# Fitting a minibinder to a DUF4440 protein

An isoleucine sits at the heart of this binding site, offering a partner both its backbone for hydrogen bonding and its greasy side chain for packing. It belongs to our target, a DUF4440 domain-containing protein from Dyadobacter.

Target sequence: MKSKINGIPMKKIVLFSFLTFCSFCSYAQASFSRPQDATECSNTFFKAMLDEDTNMLNDILSDDFSIVSFDGQQVDREMLTQGVAQGYITVDSGMISSTRTKNYGDVGVITGTWNVRGKIENNSFQNAVTYTVVSVKKGGSWKISTVQLTPVR

The starting minibinder, 92 residues long: SYKTVTLDLDDLEDFYETLKDELDVEDVDEIRALFNGEEILGMNLYEFDDDYYLDITAGDKSVTIDIGADEADSEYDEDENTLTITFKPKEN

Structure prediction before any mutation:
């Protein structure tokens, strides 16, 4: 088994590192590389939420991104990224499970379960939600177009 | 030929033993040292480029583990705070 430590990939490098090194010189293992498929793009969104990493969100959210929260509110790209940046929305823990991906070339639809704890406006929440993520590849980059969260139970 | 492994996020010694003994993670001692007794805050099993990976976050540190599987899925039990991974190991 291989692992990555402290956000730096320690995965077996044969496959991935060769791709990241192909540009023109030995380029170091990045702590973040652009998502290479729809599933990785979805995972990056949930990781960015857990880490409160607005730079990562800005890299992977489409310009017209929206998320429908578990209370039915639609939140656009700017509201989500500013909410995270200013601590208005925090994710304290998050477990992803039961992930399924449907690939349609340049579009991926990813579903799964997210068990999440966090705060909104200093009000704690703990929810099990199912999610649907729509990822779209444009210009060689995977971006997230839409996230739908649905309460479980 | 499927293997089932359950990770207990509330019992860190069992968690690390399970990574070592049932998921064959060779660098568990390094992971344990990095996480330094912190609570497990994030788990995500996912597929990338025909391989399966497990992301683990504890405190402000994260690792990613290559599961070495041809097929894998996971289920989280919120009441038990466990992640169960069912996977088909790669041959060799």
């Amino acid at each position: 088994m291989k692992s990555k430590i402290n956000g730096i990939p320690m995965k077996k490098i044969v496959l991935f590192s060769f791709l990241t090194f192909c540009s023109f010189c030995s380029y170091a293992q990045a702590s973040f590389s652009r998502p290479q498929d729809a599933t990785e793009c979805s995972n990056t969104f949930f990781k960015a939420m857990l880490d409160e990493d607005t730079n990562m969100l800005n890299d992977i959210l489409s310009d017209d991104f929206s998320i429908v929260s578990f209370d039915g509110q639609q939140v656009d790209r700017e509201m989500l990224t500013q909410g995270v940046a200013q601590g208005y929305i925090t994710v304290d823990s998050g477990m992803i499970s039961s992930t399924r991906t449907k690939n349609y070339g340049d579009v991926g639809v990813i579903t799964g379960t997210w068990n999440v704890r966090g705060k909104i406006e200093n009000n704690s929440f703990q929810n099990a939600v199912t999610y649907t993520v729509v990822s779209v590849k444009k210009g060689g980059s995977w971006k997230i177009s839409t996230v739908q969260l649905t309460p479980v139970r | 030929s499927y293997k089932t492994v359950t990770l207990d996020l509330d019992d860190l010694e069992d968690f690390y033993e399970t990574l070592k003994d049932e998921l064959d993670v060779e660098d568990v001692d390094e992971i344990r040292a990095l996480f330094n007794g912190e609570e497990i805050l994030g788990m995500n099993l996912y597929e990338f480029d025909d391989d399966y990976y497990l992301d683990i976050t504890a405190g402000d540190k994260s690792v990613t583990i290559d599961i070495g599987a041809d097929e894998a899925d996971s289920e989280y039990d919120e009441d038990e705070n466990t992640l169960t991974i069912t996977f088909k190991p790669k041959e060799n």

However plausible they look, all structures and binding effects here are computed, not measured.

That isoleucine is target I96. The binder's second strand runs beside it, with L41 and M43 making backbone hydrogen bonds to the target's G94 to I96 stretch. On the binder's fifth strand, S74 pairs with the backbone of target S98. Each mutant is built on the current lead, the best design so far, and every substitution is in the binder.

## 1. D66Q and E78D

Predicted effect on affinity of D66Q with E78D: beneficial. Both carry forward.

The shorter acid at loop position 78 keeps its hydrogen bond to target Q126. Position 66, on strand 4, loses its charge and goes from grazing target M1 and K2 to grazing K12. The binder shifts, loosening its F48 from target D37. These contacts don't explain the gain.

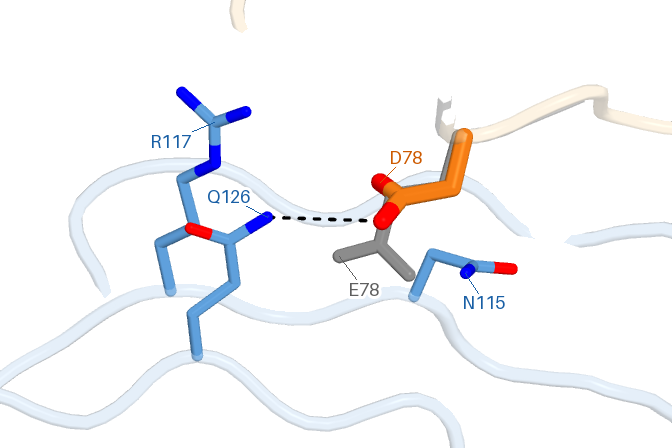
E78D near target N115, R117 and Q126, with the old binder laid onto the new pose (old side chain gray, new one orange, target residues blue). Only one of the repeated predictions is pictured each time, with dashes for its possible hydrogen bonds; the text goes by what most predictions agree on, which may be fewer bonds.

## 2. D55I and I67W

The binder bearing D55I and I67W is predicted to fall far short of the current lead.

D55, on strand 3, has no steady partner, whereas isoleucine there rests against target N43. Loop position 67 stays unengaged. The binder moves, and its S74 loses the backbone pairing with target S98, which may cost more than the added packing returns.

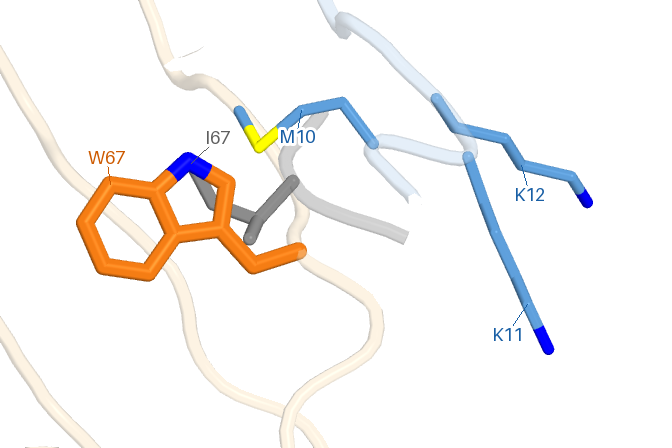
I67W with target M10, K11 and K12.

## 3. L41F and I67L

Computed affinity after L41F and I67L stands far below that of the current lead.

No reliable bound structure emerges. In the lead, L41 lies against target S93 and bonds to the backbone of target G94, while I67 has no lasting contact. A rigid ring at 41 might crowd that strand pairing, though the loop substitution could also contribute.

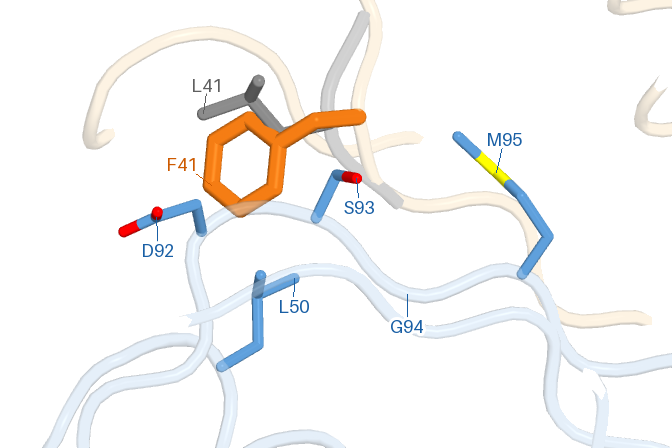
L41F laid onto the earlier design's pose, with target L50, D92, S93, G94 and M95.

## 4. D55E and Q66D

The binder with D55E and Q66D is expected to underperform the current lead by a wide margin.

This mutant lengthens an unengaged acid at 55 and restores the original aspartate at 66, where glutamine only brushes target K12. Its placement on the target is uncertain, and such faint earlier contacts don't account for the drop.

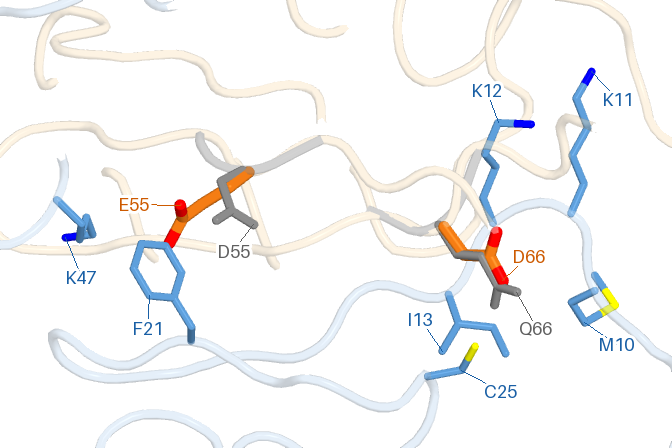
Q66D and D55E laid onto the earlier design's pose, with target M10, K11, K12, I13, F21, C25 and K47.

## 5. M43F and S62Q

The M43F/S62Q mutant's predicted affinity for the target decreases sharply.

In the lead, M43 lies against target M95 and pairs with the backbone of I96, while binder S62, on strand 4, hydrogen-bonds to target K47. The mutant finds no convincing way to dock. Phenylalanine may fit poorly where flexible methionine can adapt, or glutamine may overshoot the lysine.

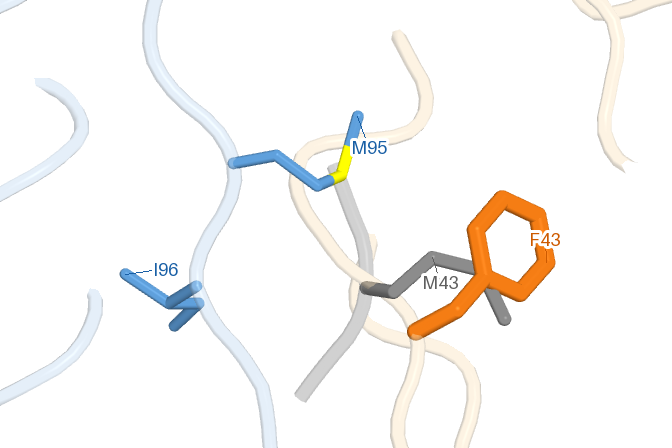
M43F with target M95 and I96.

## 6. D55E and Y76E

Honestly, the D55E/Y76E mutant looks like a big step backward in modelled binding.

Y76, on strand 5, lays its ring against target M95 and N115. Glutamate there holds on to nothing, position 55 remains unengaged, and the binder sits differently altogether. A charged side chain is probably a poor replacement for aromatic cover over a methionine.

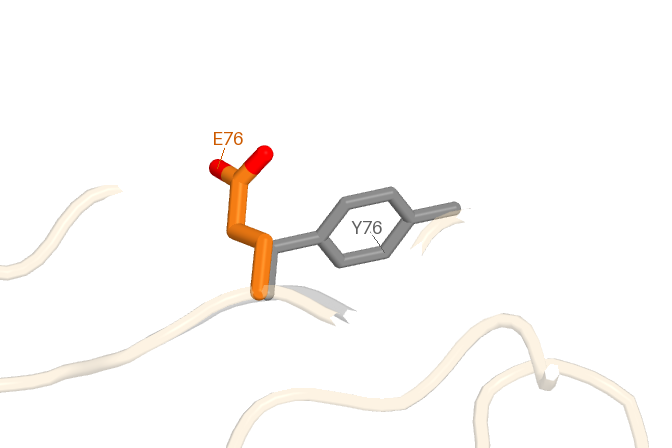
Y76E, with the old binder laid onto the new pose and no target residue close enough to draw.

## 7. N44I and Q66E

Expected effect on affinity of N44I with Q66E: detrimental.

N44, on strand 2, hydrogen-bonds to target N43 and touches I96. Isoleucine gives up the bond and presses against target N43, K47 and I96, while position 66 loses its faint touch on target K12. Binder D55 and T57 gain polar contacts with target K47, but binder Y46 leaves target N43. Isoleucine's branching near the backbone may be awkward here, although Q66E could equally be responsible.

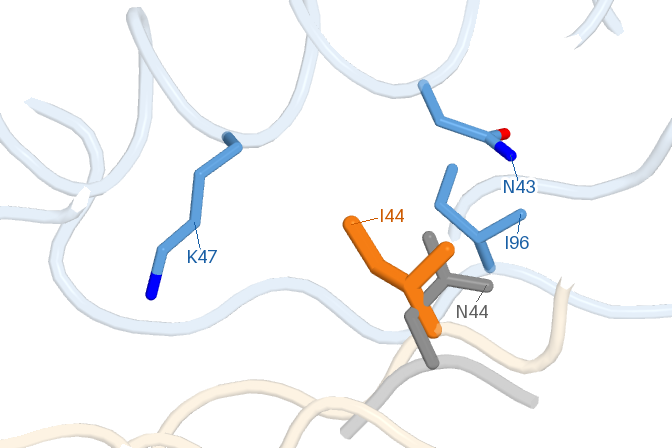
N44I with target N43, K47 and I96.

## 8. D55E and F87I

The binder bearing D55E and F87I trails the current lead badly in predicted binding.

Previously unengaged, position 55 now reaches target K47, but binder L41 slips off target S93 and binder S74 loses its backbone pairing with target S98. Position 87, on strand 6, has no steady target contact either way, so shrinking it may disturb the binder's own fold.

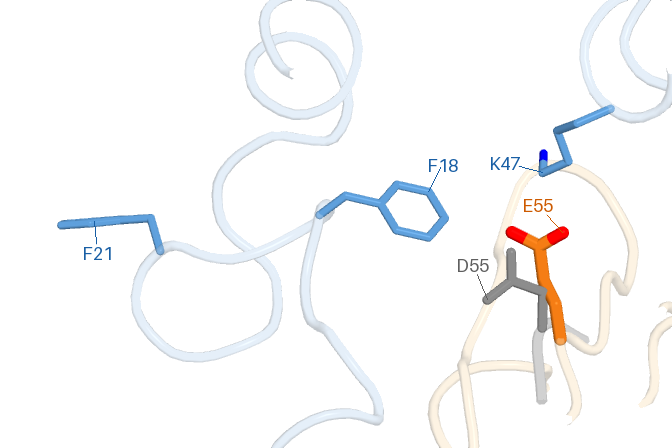
D55E with target F18, F21 and K47.

## 9. T64I and D73L

Modelled affinity after T64I and D73L stands far below that of the current lead.

D73, on strand 5, forms a salt bridge with target R100, which leucine cannot do. That makes it the likelier cause, since T64, on strand 4, has no regular partner. Still, the mutant yields no dependable complex to inspect.

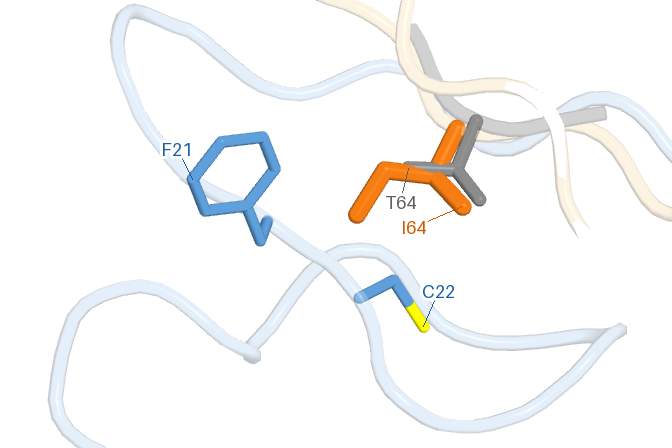
T64I laid onto the earlier design's pose, with target F21 and C22.

## 10. G42Q and F48K

The binder with G42Q and F48K is predicted to outbind the current lead. Both substitutions carry forward.

Both lie on strand 2. Glycine at 42 hardly reaches the target, whereas glutamine settles against target F46, L50, G94 and I96, apparently filling vacant space. At 48, a phenylalanine skimming target D37 becomes a lysine that forms salt bridges with D37 and E40, a natural match for an acidic patch. Binder L41 also gains target L50, while binder S62 loses its bond to target K47. Either substitution, or both, could drive the gain.

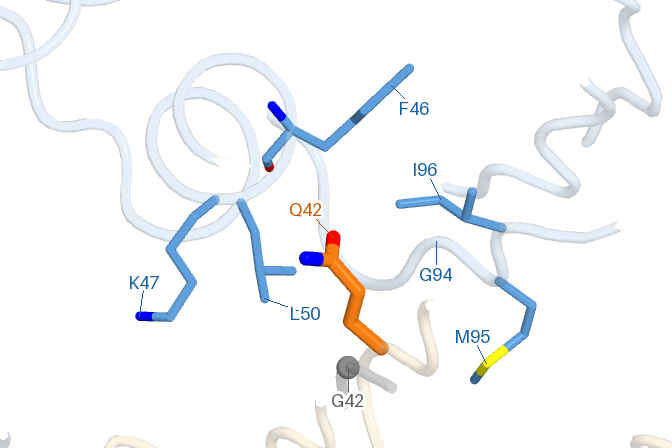
G42Q with target F46, K47, L50, G94, M95 and I96.

## 11. L45I and Y46R

The L45I/Y46R mutant's computed affinity drops steeply.

On strand 2, Y46 leans on target T39 and N43, which arginine only skims. Position 45 is marginal before and after. Binder N44 loses its bond to target N43, and binder K48 its salt bridges, suggesting that the tyrosine helps seat this stretch against the target helix.

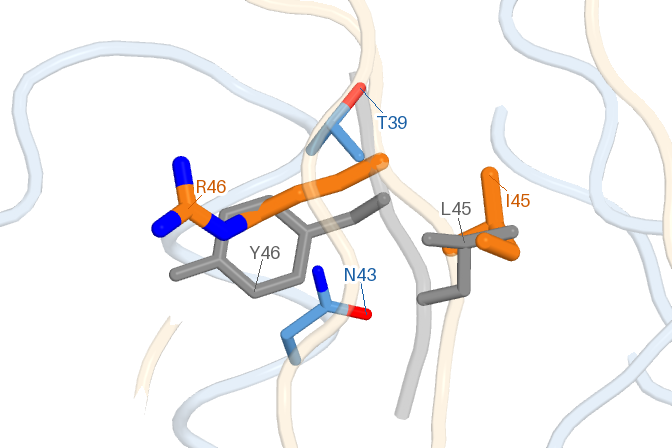
Y46R and L45I with target T39 and N43.

## 12. V25A and V63L

Honestly, the V25A/V63L mutant looks like a wash for predicted affinity, so the current lead stays.

Neither loop position 25 nor position 63 on strand 4 holds the target, before or after. Small changes elsewhere may cancel out: binder S62 regains target K47, while binder Q42 and K48 lose target F46 and D37, respectively.

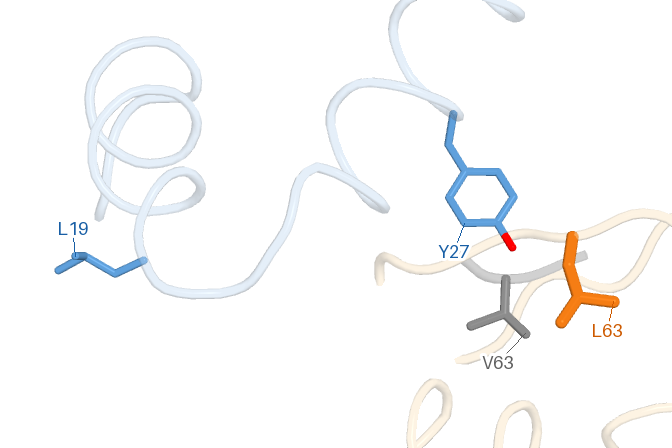
V63L with target L19 and Y27.

## 13. S62H and Y76L

Predicted effect on affinity of S62H with Y76L: strongly detrimental.

Locally, things look fine. Histidine rests on target K47, which serine only grazes, and hydrogen-bonds to target D51. Leucine keeps tyrosine's contacts with target M95 and N115, and further contacts appear elsewhere. But binder S74 again loses its backbone pairing with target S98, a plausible reason the additions don't pay.

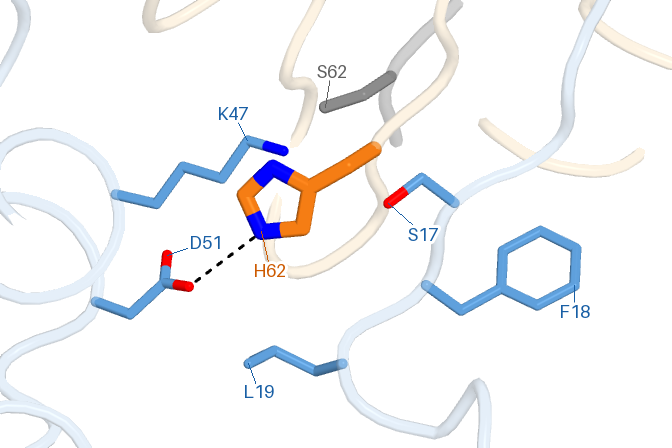
S62H with target S17, F18, L19, K47 and D51.

## 14. D27I and Q42F

The binder bearing D27I and Q42F is expected to perform like the current lead, and neither substitution is kept.

Loop position 27 remains unengaged. Phenylalanine at 42 touches target F46, L50 and I96 as glutamine does, trading G94 for K47. Binder T57 gains target K47, but contacts from binder L41, Y46 and K48 thin out. The space at 42 seems to accept a ring without any evident advantage.

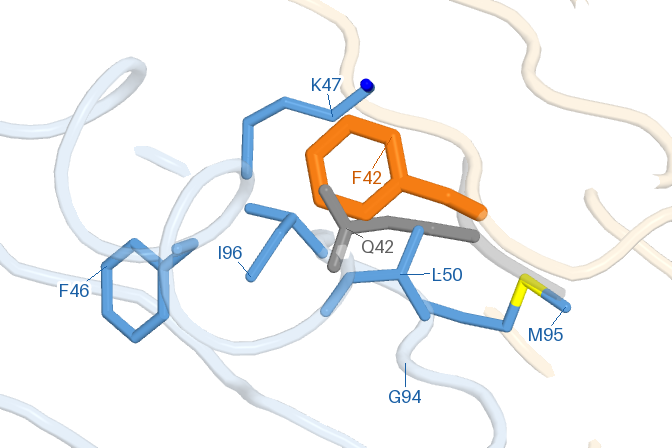
Q42F with target F46, K47, L50, G94, M95 and I96.

## 15. N44M and L83Y

Predicted affinity after N44M and L83Y stands above that of the current lead. Both are kept.

Methionine gives up asparagine's hydrogen bond but stretches across target N43, F46, K47 and I96. Isoleucine in mutant 7 misses target F46, so length and flexibility may matter. On strand 6, L83 only brushes target I96 and S97, whereas tyrosine lies against I96 and hydrogen-bonds to its backbone. Binder D55 also gains a salt bridge with target K47. Neither substitution is tested alone, so the credit can't be divided.

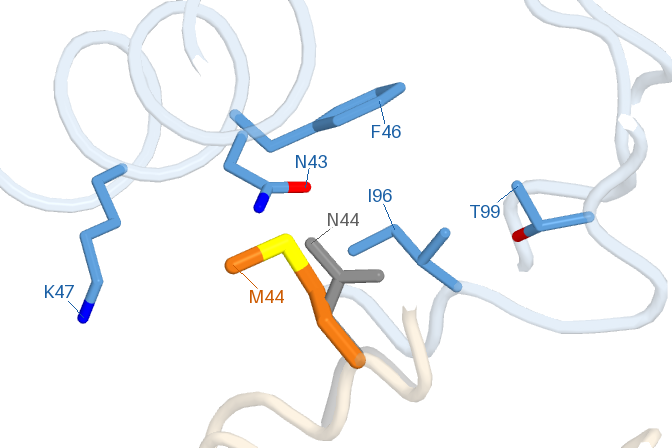
N44M with target N43, F46, K47, I96 and T99.

## What this target wants

Mutant 15 is the best design overall, and is predicted to bind far better than the start. It carries G42Q, N44M, F48K, D66Q, E78D and L83Y.

Final sequence: SYKTVTLDLDDLEDFYETLKDELDVEDVDEIRALFNGEEILQMMLYEKDDDYYLDITAGDKSVTIQIGADEADSEYDDDENTYTITFKPKEN

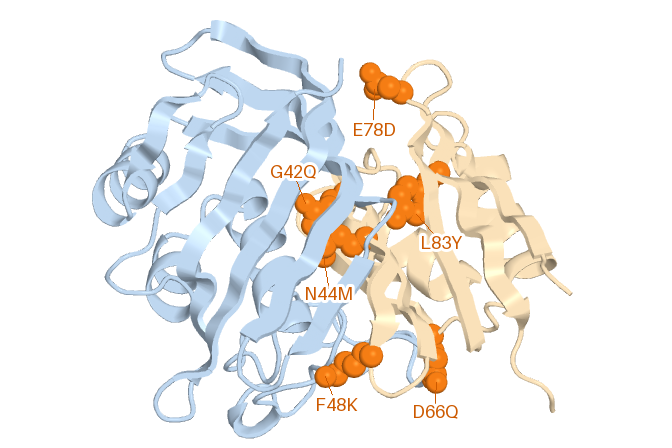
The whole final complex, with the target pale blue, the binder pale orange and side chains that differ from the start as orange spheres.

The predictions favor intact backbone pairing, with binder L41, M43 and S74 bonded to target G94, I96 and S98. Around target I96, they favor side chains with reach: glutamine at binder position 42 (phenylalanine appears tolerated), flexible methionine at 44 and a hydrogen-bonding tyrosine at 83. Binder Y46 supplies aromatic cover for target T39 and N43, as binder Y76 does for target M95 and N115.

Toward the rim, the favored design matches charges. Binder K48 meets target D37 and E40, while binder D55, D73 and D78 meet target K47, R100 and R117, respectively.

Because substitutions come in pairs, the warnings are tentative. The predictions disfavor mutants that put phenylalanine at binder position 41 or 43, replace the tyrosine at 46 or 76, or alter the aspartate at 55 or 73. They also argue against adding side-chain contacts at the expense of backbone pairing with target S98: every mutant seen to make that trade is predicted to bind far worse.